# Tuning a minibinder against a bacterial HotDog ACOT-type domain-containing protein

Target sequence: MNRQEPTLRVMPMPRDTNRYGTVFGGVILSYLDIAGALEARKTAPLNYVTVAMNKVEFHQPVFVGDQVSFYTKTIRKGKTSITIEVIVEASRYDNPEEIVQVTSAEIIYVAVDENREPVVIGG

Starting binder, 93 residues: GEMTPAELARRAKELAYELMNAGFGEFQMIGFEMYEILEKLKDTEELKREAEAHGMDAEDDDFAAHEIYRALKDQANYEKFLAFIKALEKALQ

Co-folded model of the target and the binder:
């Protein structure tokens, strides 16, 4: 079975969840942002600032113990901006063969220099 | 249907206030809607004129991303962006 390597893979900790074991959406959003920035750096090893996220839908909950994988793809590159698609899958703790899509997003980043001014991405 | 340019500009003004005051999670959702609006309006004469009046380059293919980013960067840029959006809304009424 051909499977792309995820850009990021995490196992949520109890501190990331409510009292019922469901991971807070904000935690998932933070990982989305990190995964997207890692993908952007493959095009050019610059600093990227998140400008916006698009189409963030949570289709399935994430529970403590799940293995959560973030798959990323560059879908658009402007002069100083880059848009990354992130697809998030969870492998359930109690049934690892059960793989569900948790969410997806499109994230827009701007590459910046040390003075936080936009720079050409190149590549 | 589709929103008219005037409706888009009014929505952009509402979003600019929300964007400047949003927490992290709210910002990300609001920022994208602002980005889409600016992309839809970027070819209008009104946007090009108002962008030039505010020292912005509407012909840059990254215009929306640049101006949203600048608005997030500091207070003075937030204020310039809001002034631009208000002028744009007035021009498109």
């Amino acid at each position: 079975m051909n499977r792309q390597e995820p850009t990021l893979r995490v196992m949520p900790m109890p501190r990331d969840t409510n009292r019922y074991g469901t991971v807070f959406g904000g935690v998932i959003l933070s990982y989305l942002d990190i995964a997207g920035a890692l993908e952007a750096r493959k095009t050019a090893p610059l600093n990227y600032v998140t400008v916006a996220m698009n189409k963030v839908e949570f289709h399935q909950p994430v529970f403590v113990g799940d293995q959560v994988s973030f798959y990323t793809k560059t879908i658009r590159k402007g002069k100083t901006s880059i848009t990354i698609e992130v697809i998030v899958e969870a492998s359930r703790y109690d049934n690892p063969e059960e793989i569900v899509q948790v969410t997806s997003a499109e994230i827009i980043y701007v590459a910046v220099d040390e003075n936080r001014e936009p720079v050409v991405i190149g590549g | 249907g589709e929103m008219t340019p005037a409706e888009l500009a009014r929505r952009a003004k509402e979003l600019a206030y929300e964007l400047m005051n949003a927490g992290f999670g709210e910002f990300q959702m609001i920022g994208f809607e602002m980005y889409e609006i600016l992309e839809k309006l970027k070819d209008t004469e009104e946007l090009k004129r108002e962008a030039e009046a505010h020292g912005m380059d509407a012909e840059d293919d990254d215009f929306a991303a640049h101006e949203i980013y600048r608005a997030l960067k500091d207070q003075a840029n937030y204020e310039k962006f809001l002034a631009f959006i208000k002028a744009l809304e007035k021009a498109l009424q």

The site on this HotDog ACOT-type protein includes a strand from Val49 to Met53, further strand residues Ile108 and Val110, and loops at Gly78 to Thr80 and Arg116 to Pro118. The binder meets it with helix 2, helix 4 and the loop carrying Asp62. All structures and binding effects here are computed predictions, not measurements.

Every edit is to the binder. Each mutant is built from and compared with the baseline, the best design so far.

## Mutant 1

The edits are glutamine 28 to asparagine, aspartate 62 to serine and tyrosine 69 to glutamate. Gln28 touches target Met53, Asp62 hydrogen-bonds to target Lys79, Thr80 and Ser81, and Tyr69 covers target Val49 and Val112. Where should this mutant rank?

Result: Below the baseline in predicted binding. No reliable pose emerges, so the cause is unresolved.

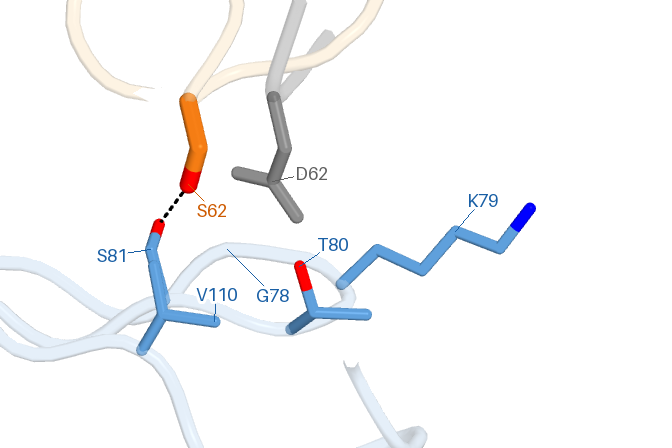
Aspartate 62 to serine beside target Gly78 to Ser81, with the old side chain gray, the new orange and target residues blue. Here and below, any dashes link polar atoms that lie close in one sampled model; the discussion ignores those that don't recur across predictions.

## Mutant 2

In helix 4, His66 rests against target Pro118. Does histidine 66 to isoleucine make a better or worse binder?

Result: A worse one, by prediction. The binder cannot be placed with confidence, so contacts offer no explanation.

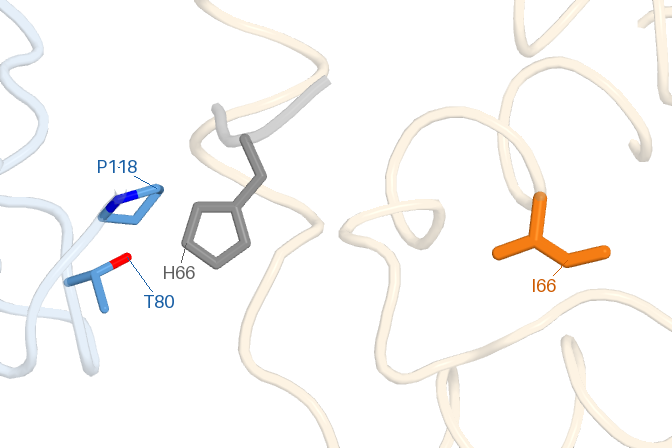
Histidine 66 to isoleucine, overlaid on the earlier pose near target Thr80 and Pro118.

## Mutant 3

Phe32 covers target Ala52, Met53, Asn54 and Ile108, while Asp62 and Tyr69 sit as before. Should phenylalanine 32 to leucine, aspartate 62 to threonine and tyrosine 69 to glutamate enhance or reduce affinity?

Result: They are expected to reduce it. The pose is uncertain, though losing two aromatic rings plausibly costs nonpolar packing.

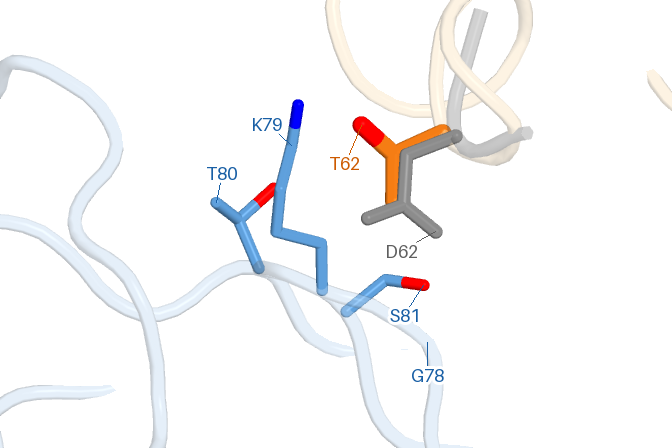
Aspartate 62 to threonine, overlaid on the earlier pose near target Gly78 to Ser81.

## Mutant 4

Gln28 and Phe32, a turn apart on helix 2, both touch target Met53. Do glutamine 28 to methionine and phenylalanine 32 to valine give a weaker or stronger partner?

Result: Weaker, the prediction suggests. Valine may be too short to replace the ring, but there is no dependable pose to check.

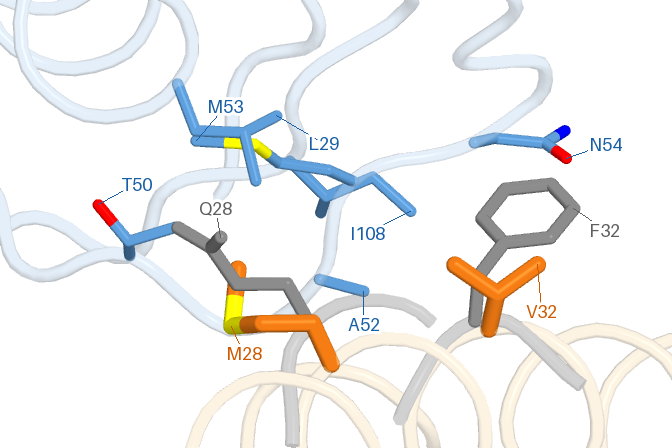
Phenylalanine 32 to valine and glutamine 28 to methionine near target Ala52, Met53 and Ile108.

## Mutant 5

Asp62 grips the target's Lys79 loop, and Tyr69 meets target Val49, Val112 and Arg116. Do aspartate 62 to serine and tyrosine 69 to glutamate leave binding unchanged?

Result: No, predicted binding falls, with no settled pose. The pair is thus unfavorable even with Gln28 intact, perhaps partly because glutamate brings charge to nonpolar valines.

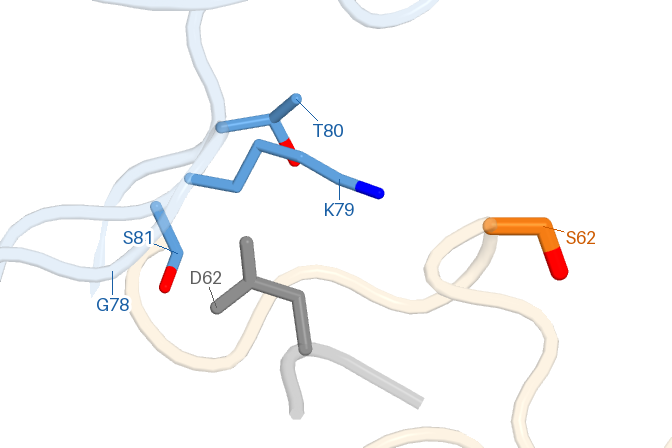
Aspartate 62 to serine, overlaid on the earlier pose near target Gly78 to Ser81.

## Mutant 6

Take phenylalanine 24 to tryptophan, glutamine 28 to phenylalanine and histidine 66 to valine. Phe24 has no steady contact, Gln28 touches target Met53, and His66 touches target Pro118. How should this mutant rank?

Result: Far above the baseline in predicted binding, and all three edits carry forward. Trp24 reaches target Leu29. Phe28 lies along target Thr50 to Met53, keeping the backbone hydrogen bond to Met53. Val66 only grazes the target, while binder Arg70 gains contact with target Pro118. Added nonpolar burial probably helps, though no edit is isolated.

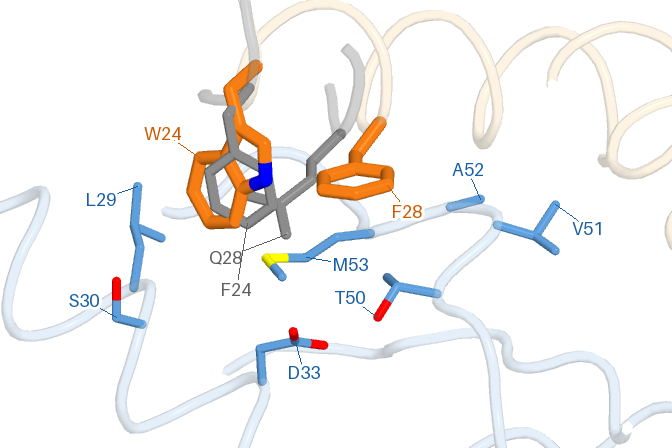
Glutamine 28 to phenylalanine and phenylalanine 24 to tryptophan near target Leu29 and Thr50 to Met53.

## Mutant 7

Asp62 hydrogen-bonds to the backbone of target Lys79, Thr80 and Ser81, and to both hydroxyls there. Is the binder better or worse with aspartate 62 to glutamate?

Result: Far worse, as modelled. Glu62 keeps the bonds to target Lys79 and Ser81 but loses those to Thr80. The charge is unchanged, so the extra methylene probably spoils the carboxylate's fit in the loop.

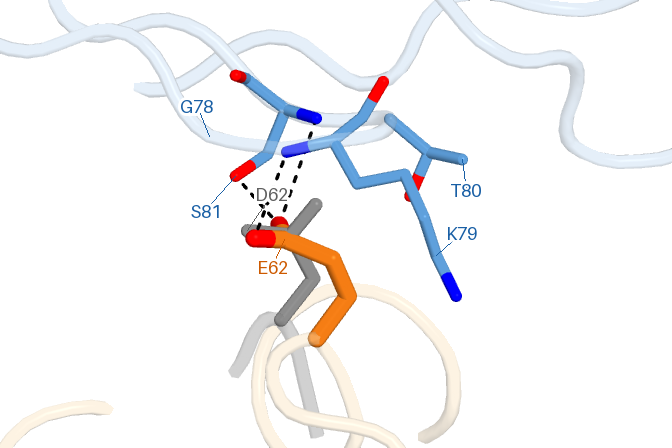
Aspartate 62 to glutamate beside target Gly78 to Ser81.

## Mutant 8

Glu18, in helix 1, has no steady contact, while Phe28 covers target Thr50 to Met53. Are glutamate 18 to methionine and phenylalanine 28 to asparagine affinity-enhancing or affinity-reducing?

Result: Expected to be reducing. Met18 makes no lasting contact either, and Asn28 merely brushes the strand. Lost ring packing is the likelier cause.

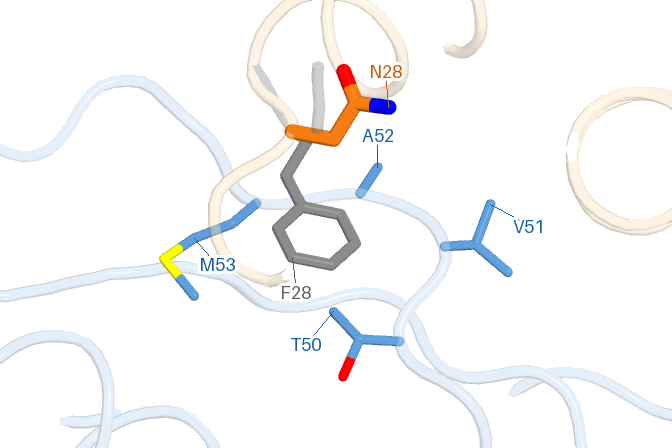
Phenylalanine 28 to asparagine beside target Thr50 to Met53.

## Mutant 9

Loop residue Asp61 has no stable contact, and Leu72 in helix 4 skims target Val51. Do aspartate 61 to glutamate and leucine 72 to glutamine make a weaker or stronger partner?

Result: Stronger, by prediction, and this becomes the baseline. Glu61 meets target Gly78 and hydrogen-bonds to the Lys79 backbone, while Gln72 bonds to the backbone of target Val51. Together these seem to outweigh two losses: binder Asp60's salt bridge to target Lys79, and Asp62's bond to the target's Thr80 hydroxyl.

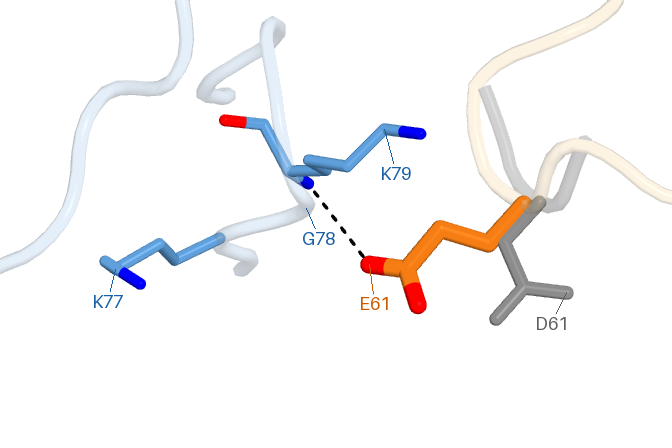
Aspartate 61 to glutamate beside target Lys77, Gly78 and Lys79.

## Mutant 10

Phe28 lines the target strand, and Asp62 engages target Arg76 and Gly78 to Ser81. Is binding unchanged by phenylalanine 28 to glutamine and aspartate 62 to glutamate?

Result: No, computed binding drops sharply. Gln28 keeps its backbone bond but packs against only target Ala52. Glu62 lacks the salt bridge to target Arg76 and the backbone bonds to Thr80 and Ser81. Both edits probably contribute.

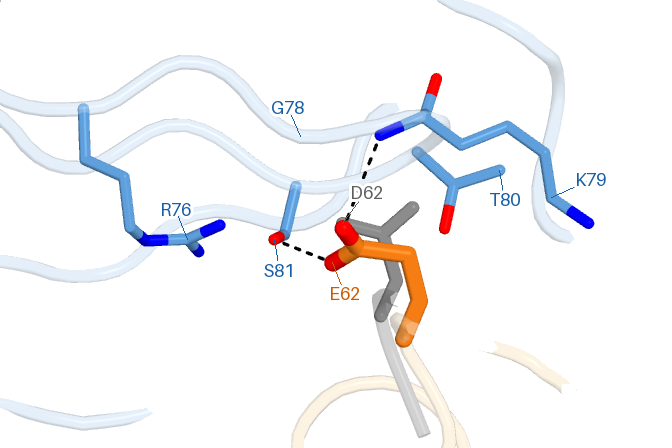
Aspartate 62 to glutamate near target Arg76 and Gly78 to Ser81.

## Mutant 11

Phe32 spans target Ala52 to Asn54, Glu106 and Ile108. Where does phenylalanine 32 to serine rank?

Result: Below the baseline in modelled binding. Ser32 hydrogen-bonds to target Asn54 and the Met53 backbone but leaves the rest of the patch, and binder Phe28 loses target Val51 and Ala52. New polar bonds apparently cannot repay the lost packing.

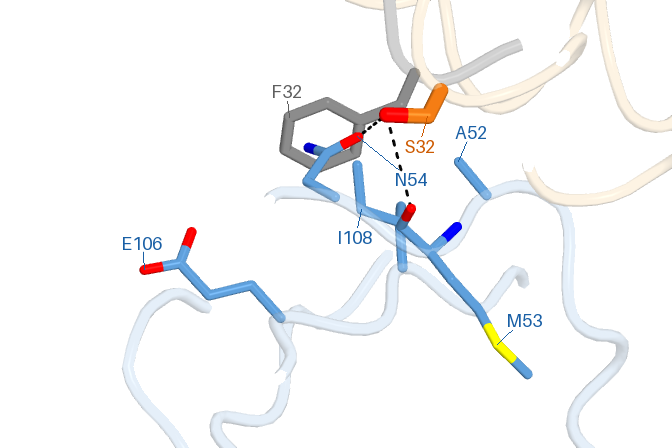
Phenylalanine 32 to serine near target Met53, Asn54 and Ile108.

## Mutant 12

Phe28 and Phe32 flank target Met53, and Asp62 holds the target's Lys79 loop. Do phenylalanine 28 to tyrosine, phenylalanine 32 to tryptophan and aspartate 62 to asparagine yield a better or worse binder?

Result: A far worse one in prediction, with no trustworthy pose. Neutral asparagine may suit the loop's hydrogen-bond donors poorly, but the enlarged rings could also matter.

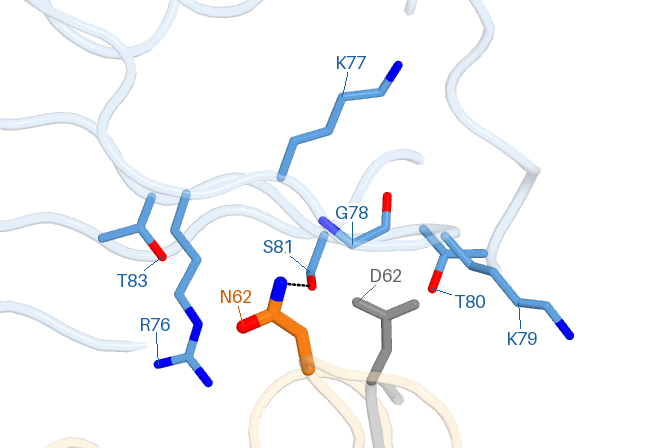
Aspartate 62 to asparagine near target Arg76 to Ser81.

## Mutant 13

Consider phenylalanine 32 to tyrosine, alanine 65 to glycine and valine 66 to lysine. Phe32 covers the target's Ile108 patch, Ala65 lightly touches target Val51, Ser81, Ile108 and Val110, and Val66 now meets target Pro118. Should affinity rise or fall?

Result: It is expected to fall steeply. Glycine may loosen helix 4, but without a credible pose the cause stays open.

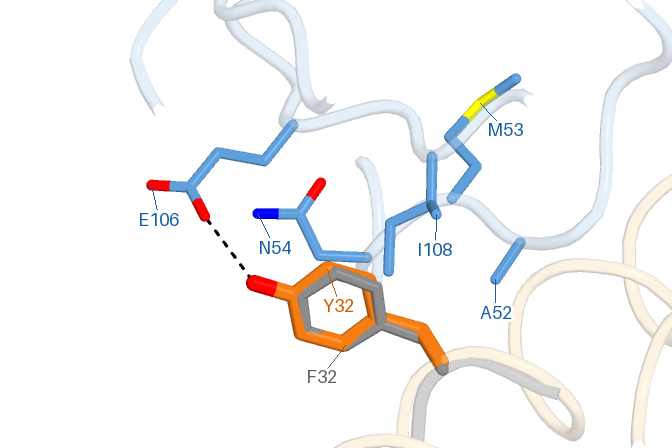
Phenylalanine 32 to tyrosine near target Ala52 to Asn54 and Ile108.

## Mutant 14

Phe27, in helix 2, makes no persistent target contact. Does phenylalanine 27 to lysine give a weaker or stronger partner?

Result: Stronger, the computation suggests, and Lys27 joins the baseline. It has no steady contact either, although Asp62 regains its bond to the target's Thr80 hydroxyl. Direct contacts do not explain the gain; lysine may simply suit this position outside the interface.

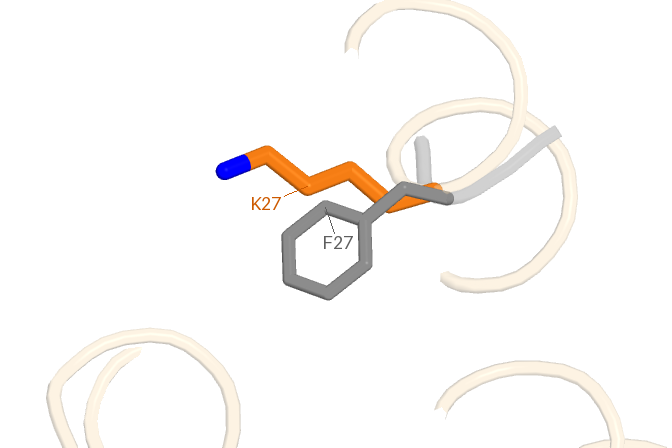
Phenylalanine 27 to lysine, with no target residue near enough to draw.

## Mutant 15

Phe32 reaches target Glu106 and Ile108, Asp62 holds the target's Lys79 loop, and Gln72 bonds to target Val51. Do phenylalanine 32 to leucine, aspartate 62 to glutamate and glutamine 72 to tyrosine leave binding unchanged?

Result: No, predicted binding falls greatly. Tyr72 keeps the bond, but Leu32 misses target Glu106 and Ile108, and Glu62 retains only part of the loop's hydrogen bonding. Mutant 7 suggests that Glu62 could explain much of the decline.

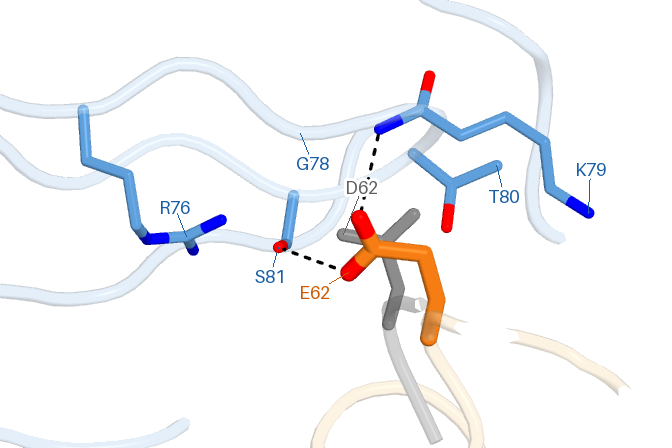
Aspartate 62 to glutamate beside target Arg76 and Gly78 to Ser81.

## Mutant 16

The edits are phenylalanine 28 to isoleucine, tyrosine 35 to alanine and glutamate 61 to glycine. Phe28 covers target Thr50 to Met53, Tyr35 touches target Ile108, and Glu61 meets target Gly78 and Lys79. How does this mutant rank?

Result: Below the baseline in computed binding. Ile28 keeps the same neighbors, but Ala35 scarcely reaches target Ile108 and Gly61 releases the loop. The two truncations are plausible causes, though neither is tested alone.

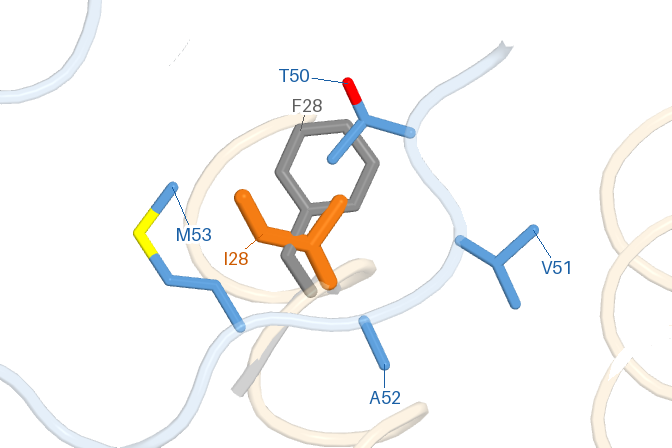
Phenylalanine 28 to isoleucine beside target Thr50 to Met53.

## Mutant 17

Phe32 covers its patch around target Met53 and Ile108, while Arg70 forms a salt bridge with target Glu117 and touches Pro118. Do phenylalanine 32 to tryptophan and arginine 70 to lysine make a better or worse binder?

Result: Neither; predicted binding stays comparable, and the baseline stands. Trp32 covers the same patch, while Lys70 has no steady contact and binder Met29 loses target Lys55. Both edits may be tolerated, or their effects may cancel.

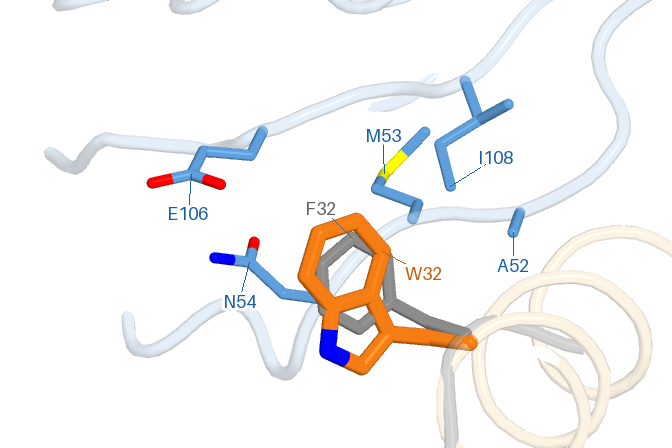
Phenylalanine 32 to tryptophan near target Ala52 to Asn54, Glu106 and Ile108.

## What this target wants

The best design is mutant 14, predicted to bind far better than the start. It carries Trp24, Lys27, Phe28, Glu61, Val66 and Gln72.

Final sequence: GEMTPAELARRAKELAYELMNAGWGEKFMIGFEMYEILEKLKDTEELKREAEAHGMDAEDEDFAAVEIYRAQKDQANYEKFLAFIKALEKALQ

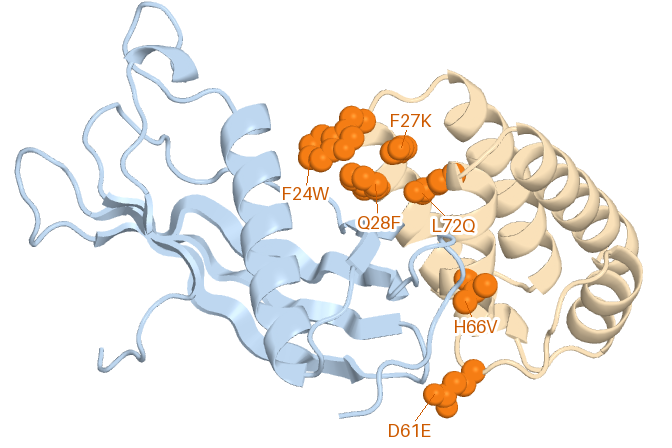
The final complex, with the target pale blue, the binder pale orange and side chains that differ from the start as orange spheres.

The predictions favor broad nonpolar packing from helix 2: Phe28 along target Thr50 to Met53, and Phe32, or possibly tryptophan, reaching target Ile108. Trp24 and Tyr35 extend this surface. At the target's Lys79 loop they favor the short carboxylate of Asp62, supported by the longer Glu61. On helix 4, the favored design keeps Tyr69 against the target's valines, Gln72 bonded to the target's Val51 backbone, and positive side chains near target Glu117. Outside the interface, lysine is preferred to phenylalanine at binder position 27.

The clearest edits to avoid are glutamate at 62, serine at 32 and isoleucine at 66, each unfavorable alone. Combined edits also argue, less firmly, against other replacements for Asp62, polar amides at 28 and glutamate at 69.